# Minibinder variants against a HIT family protein

The target was a histidine triad (HIT) family protein from Candidatus Kryptonia.

Target sequence: MGTKLQENCVFCKIIEGSEKAEILYENEHIISILDINPVNFGHALVIPKKHYDDFLSLPEELYSYLLSAVKIVAGAIMSSIEPKPGGFNILSNNGFVAGQRIFHVHFHVIPRYSNDGLKFKPVVKKYTDEELKKYANLIRQKINEPKTQII

Starting binder sequence: HESRAARARRLRELALAAIDLLDEGPFHSKAEALSFVTQVYKQFPLEDPRHRRRLEEIEALAKRGDSSPASLERVARELRALMRELAEAYARQ

All structures and outcomes were computed predictions, not laboratory measurements.

## Trial 1: E32N+Q39G

When E32N+Q39G was modeled, the complex was greatly stabilized relative to the starting design. On binder helix 2, E32 lost its salt bridge to target R101, and N32 only grazed target V10 and I102. Removing the Q39 side chain left little contact there with target F96 and F103. Elsewhere, binder G25 and T38 lost hydrogen bonds, while S29 gained one to target E19 and S35 bonded to the backbone of target N8 and V10. The smaller residues may have let the helix seat better. This variant became the reference, the design to beat.

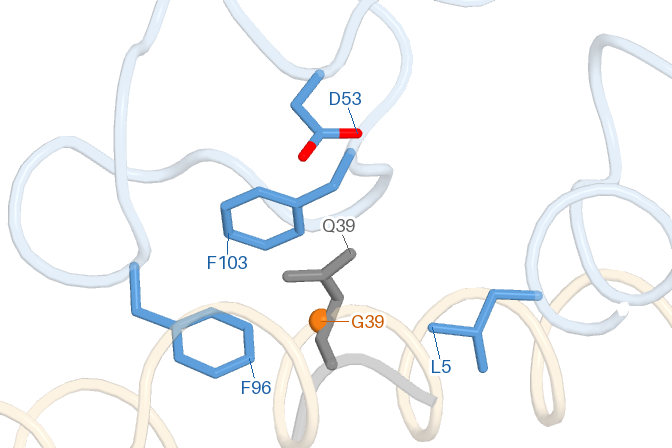
Q39G near target L5, D53, F96 and F103, with the old side chain gray, the new one orange and target residues blue. These views use one predicted model apiece and draw its polar contacts as dashes; some don't hold up in repeat predictions, and the text doesn't count them.

## Trial 2: T38K+K63L

What T38K+K63L did was sharply reduce predicted binding. Binder position 38 exchanged packing against target L5 for a hydrogen bond to Q6, and position 63, on helix 3, lost its light contact with target N8. The new bond may have been a poor substitute for nonpolar packing, although neither mutation was tested alone. The reference was kept.

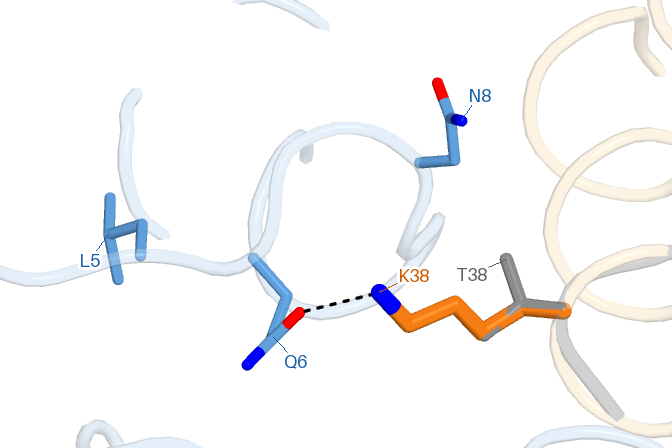
T38K beside target L5, Q6 and N8.

## Trial 3: V40I+Y41F

For V40I+Y41F, predicted binding moved steeply downward, and the binder could not be placed reliably. In the reference, V40 on helix 2 lay against target F96, while binder Y41 made no persistent target contact. The larger isoleucine may have crowded F96. Both mutations were dropped.

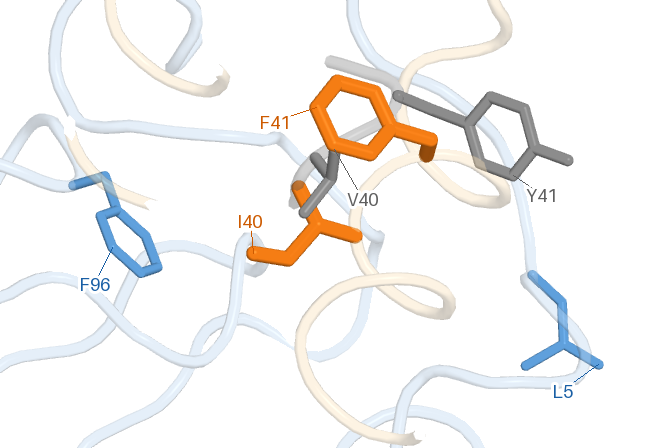
V40I+Y41F near target L5 and F96.

## Trial 4: L14I+T38D+K63R

On this prediction, L14I+T38D+K63R made binding stronger. On binder helix 1, I14 reached target V97 as well as F96, suggesting that its branching suited this hydrophobic pair. Binder D38 still rested on target L5, R63 turned a marginal contact with target N8 into a hydrogen bond, and K42 gained a bond to target H51. No single mutation could be credited, and all three entered the new reference.

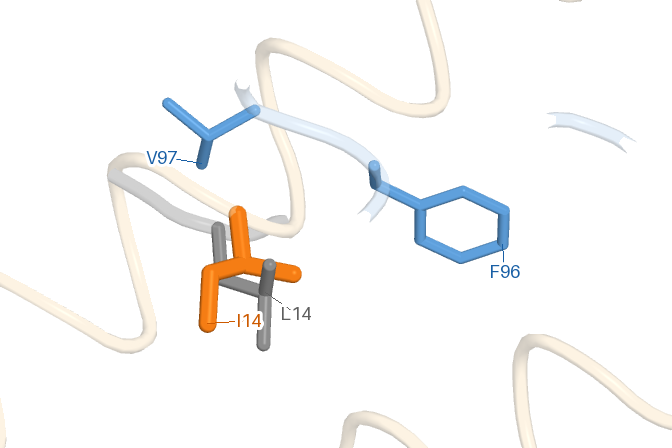
L14I beside target F96 and V97.

## Trial 5: E13L+L21W+L22E

E13L+L21W+L22E made predicted binding much weaker. On binder helix 1, L21 had covered target F96, G99 and R101 and formed a backbone hydrogen bond to R101. Tryptophan kept none of this, perhaps because its ring was too bulky. Binder position 22 lost its faint contact with R101, position 13 remained peripheral, and A17 and Q43 lost interactions with target F96. The reference stood.

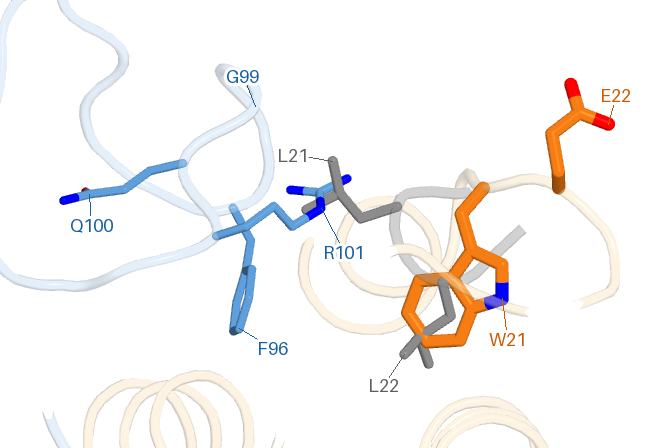
L21W+L22E near target F96, G99, Q100 and R101.

## Trial 6: E13F+S35Q

When E13F+S35Q was modeled, the complex was strongly destabilized. Binder S35, on helix 2, had hydrogen-bonded to the backbone of target N8 and V10, whereas glutamine only lay against target C9, V10 and I102. The longer side chain probably held the helix away, consistent with packing lost at binder H28 and A31. Binder F13, like E13, merely brushed target V97. Neither mutation was retained.

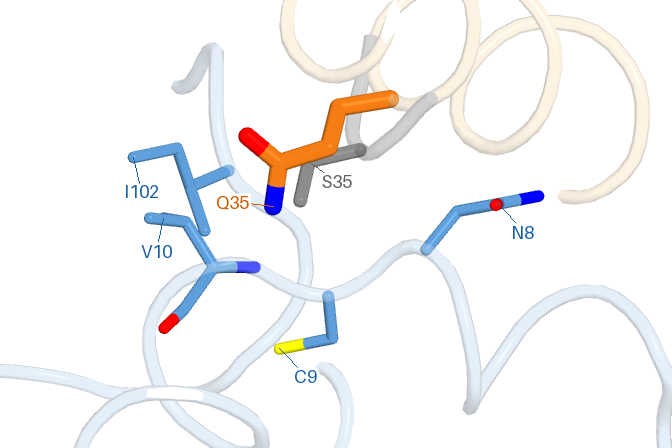
S35Q among target N8, C9, V10 and I102.

## Trial 7: S29M+V40Y

The effect of S29M+V40Y was to cut predicted binding severely, leaving no dependable bound arrangement. Binder S29, in a loop, had only skimmed target V10 and E19, while binder V40 had met target F96. As with isoleucine, extra bulk at position 40 was a plausible but unisolated cause. The reference was unchanged.

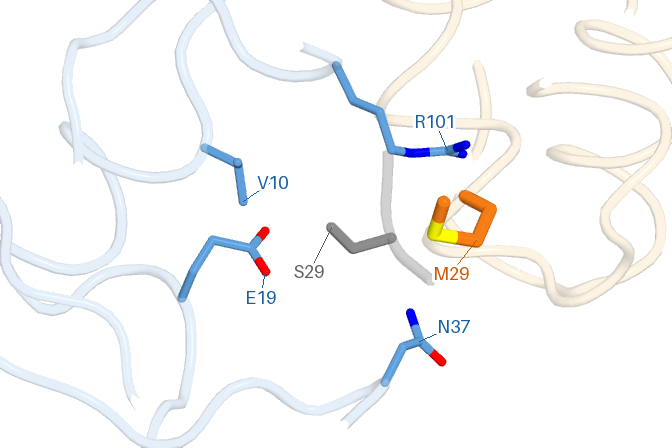
S29M, laid onto the reference pose, near target V10, E19, N37 and R101.

## Trial 8: H28T+R63E

For H28T+R63E, predicted binding showed no clear movement in either direction. In the binder loop, T28 still touched target I36 but lost the histidine's packing and hydrogen bond with N37. Binder E63 lost the arginine's bond to target N8. Both bonds therefore appeared dispensable, but the variant was not adopted.

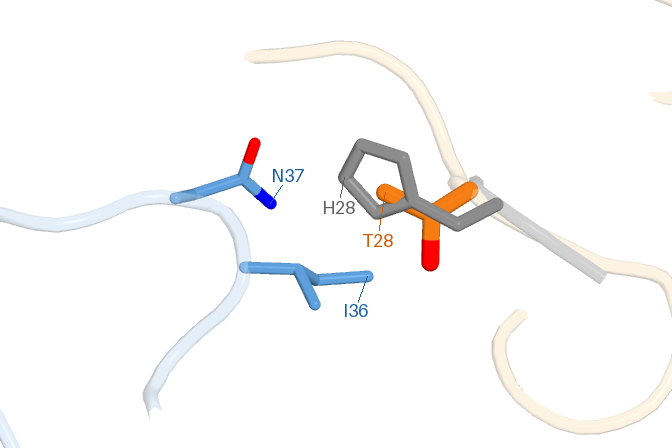
H28T beside target I36 and N37.

## Trial 9: A18K+E85R

As predicted here, A18K+E85R made binding far weaker, and no credible complex emerged. Binder A18, on helix 1, had sat against target F96, whereas E85 on binder helix 4 had no lasting target contact. A long, charged lysine beside the aromatic ring seemed the likelier problem. The pair was discarded.

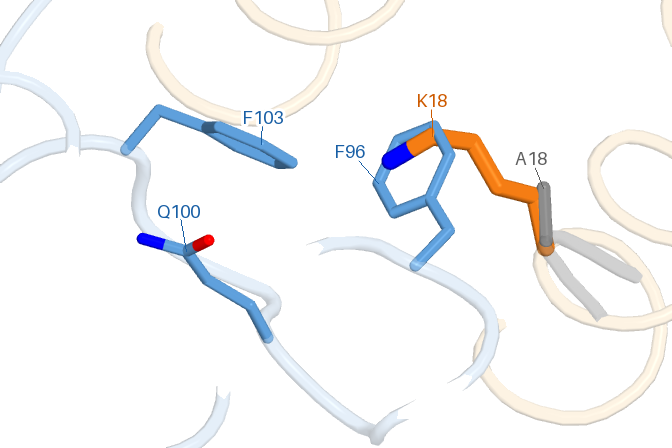
A18K, laid onto the reference pose, near target F96, Q100 and F103.

## Trial 10: A17I+A18S+K42R

A17I+A18S+K42R made computed binding much weaker and left the binder's placement uncertain. Both binder alanines had contacted target F96, with A17 also reaching V97. On binder helix 2, K42 had formed a salt bridge with target D53, hydrogen-bonded to H51 and the F103 backbone, and leaned on L5. Added bulk, a hydroxyl beside F96 or arginine's broader head could each have upset this fit. The reference was kept.

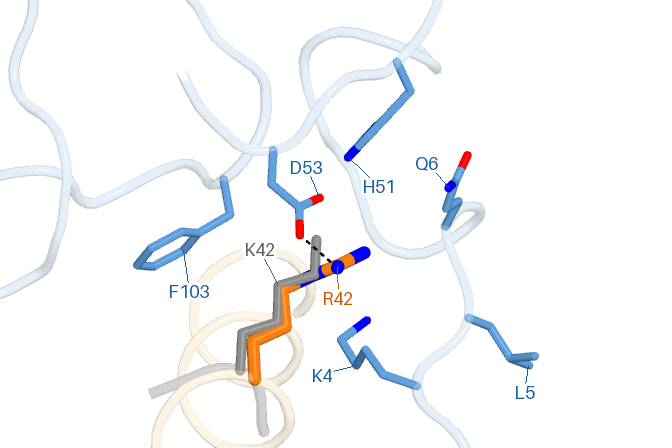
K42R among target K4, L5, Q6, H51, D53 and F103.

## Trial 11: A18M+K42R

When A18M+K42R was modeled, the complex was heavily destabilized, again without a reliable geometry. Methionine, although nonpolar, may have overfilled the space between binder position 18 and target F96. Arginine may also have disturbed the lysine's bonds to target H51 and D53, but it was never tested with A18 intact. Neither mutation was carried forward.

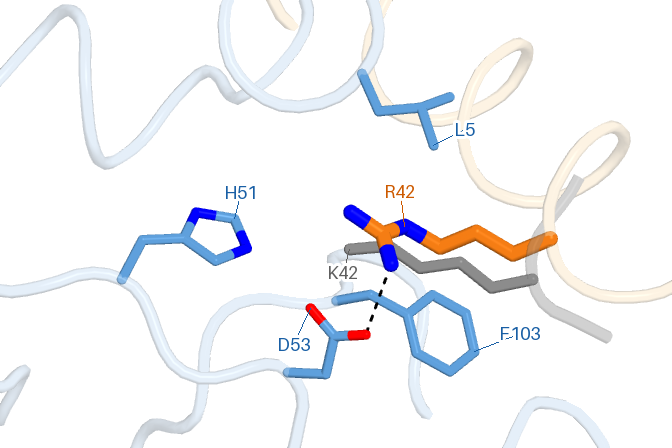
K42R near target L5, H51, D53 and F103.

## Trial 12: I14L+H28S+G39E

What I14L+H28S+G39E did was greatly reduce predicted binding, with no trustworthy placement of the binder. Earlier binders had accommodated L14 and the loss of H28, which pointed tentatively to G39E. Glutamate would put bulk and charge beside target F96 and F103, where glycine had left room. The reference stood.

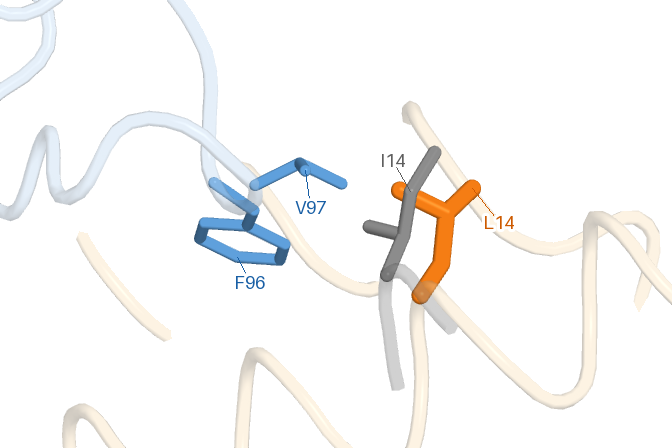
I14L beside target F96 and V97.

## Trial 13: F36Y+E59H

With F36Y+E59H, the direction of predicted binding was downward. Y36 on binder helix 2 still met target F96, and H59 on helix 3 still hydrogen-bonded to target N8, so the mutated residues' contacts did not explain the decline. Binder L21 and R63 lost their bonds to target R101 and N8, respectively, possibly reflecting a small shift. The variant was set aside.

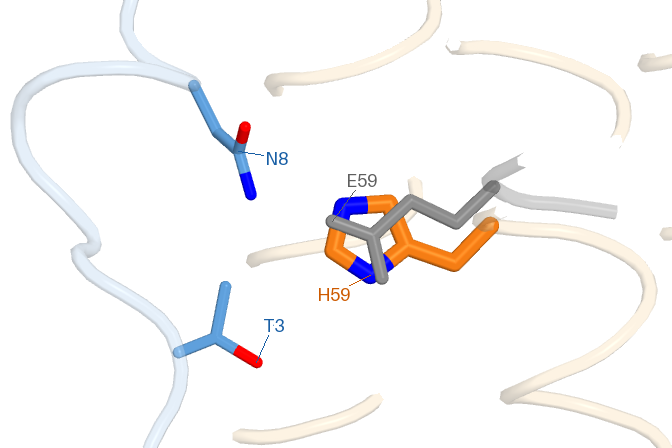
E59H near target T3 and N8.

## Trial 14: L21V+A31Q+F44W

On this prediction, L21V+A31Q+F44W made binding much weaker. The shorter binder V21 no longer reached target F96. Binder W44, in a loop, stayed on that ring, but V40 lost its packing there and Q43 its bond to the F96 backbone. Binder Q31 added contact with target K13 and a bond to the N8 backbone, apparently too little to offset the losses around F96. The reference was retained.

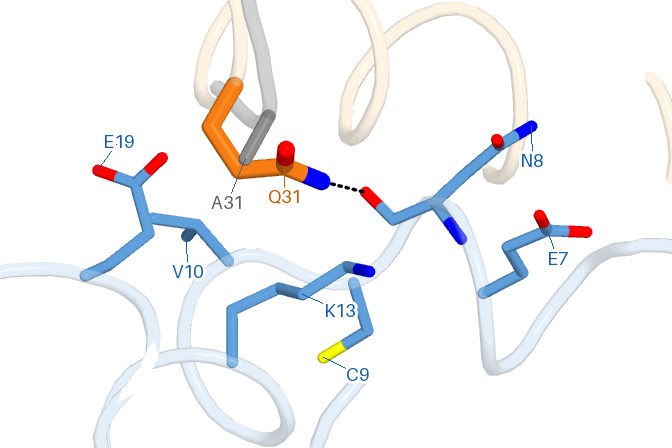
A31Q among target E7, N8, C9, V10, K13 and E19.

## Trial 15: L21S+A31Y+L34T

L21S+A31Y+L34T made predicted binding essentially no different. Binder S21 gave up the leucine's packing but hydrogen-bonded to target R101. On binder helix 2, Y31 added contact with target K13, and T34 bonded to the backbone of target N8. Binder G25 and D38 also gained hydrogen bonds, while K42 lost its bond to target H51. Gains and losses may have balanced, and the reference was unchanged.

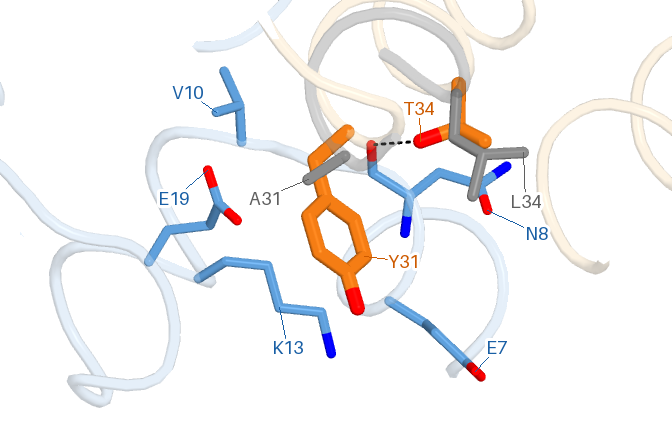
A31Y+L34T near target E7, N8, V10, K13 and E19.

## Trial 16: L21M+L34D+E59P

When L21M+L34D+E59P was modeled, the complex was greatly destabilized. Binder M21 preserved the leucine's contacts and D34 stayed against target N8, but P59 lost the glutamate's hydrogen bond to N8. Binder I14 and A17 also lost packing with target V97. Proline may have distorted helix 3, or the new charge at position 34 may have been unfavorable. None of the mutations was kept.

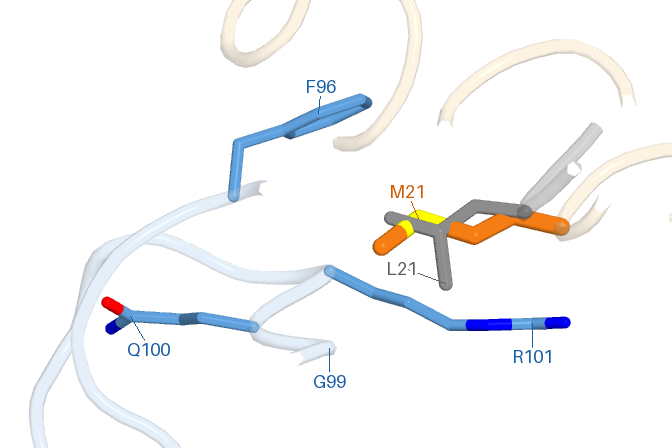
L21M near target F96, G99, Q100 and R101.

## Trial 17: A18I+D38T

The effect of A18I+D38T was to reduce predicted binding. Binder I18 remained on target F96, and T38 touched target K4 as well as L5. Despite some new contacts elsewhere, binder A17 lost its packing with F96, L34 its packing with target N8, and S35 a bond to the N8 backbone. The larger residue at position 18 may have displaced the helices, although D38T could have contributed. The reference stood.

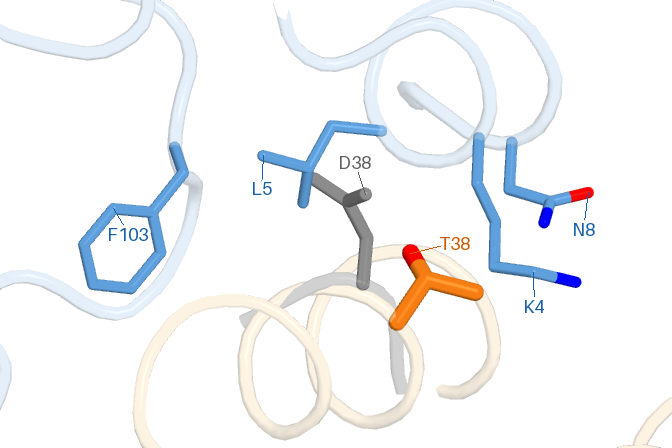
D38T near target K4, L5, N8 and F103.

## Final design and target preferences

The best design came from trial 4. It carried L14I+E32N+T38D+Q39G+K63R and was predicted to bind far better than the start, with a confidently modeled interface.

Final sequence: HESRAARARRLREIALAAIDLLDEGPFHSKANALSFVDGVYKQFPLEDPRHRRRLEEIEALARRGDSSPASLERVARELRALMRELAEAYARQ

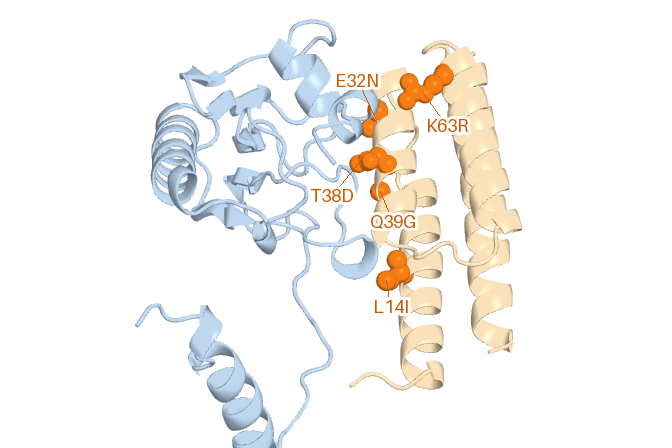
The final complex, with the target pale blue, the binder pale orange and side chains that differ from the start as orange spheres.

The predictions favored a snug nonpolar surround for target F96, built from binder I14, A17, A18, L21, F36, V40 and F44, with glycine at 39 and Q43 bonding to the F96 backbone. They also favored a small hydrogen-bonding serine at binder position 35 against the backbone of target N8 and V10, and lysine at 42 beside target D53. Binder D38 covered target L5, while binder L34 and E59 met target N8. Binder positions 21, 28, 31, 34 and 63 tolerated particular combinations of substitutions.

Because mutations always came in groups, the binder features to avoid were inferred: larger or polar residues at 18, extra bulk at 35, 39 or 40, tryptophan at 21, proline within helix 3, and possibly lysine at 38 or arginine at 42.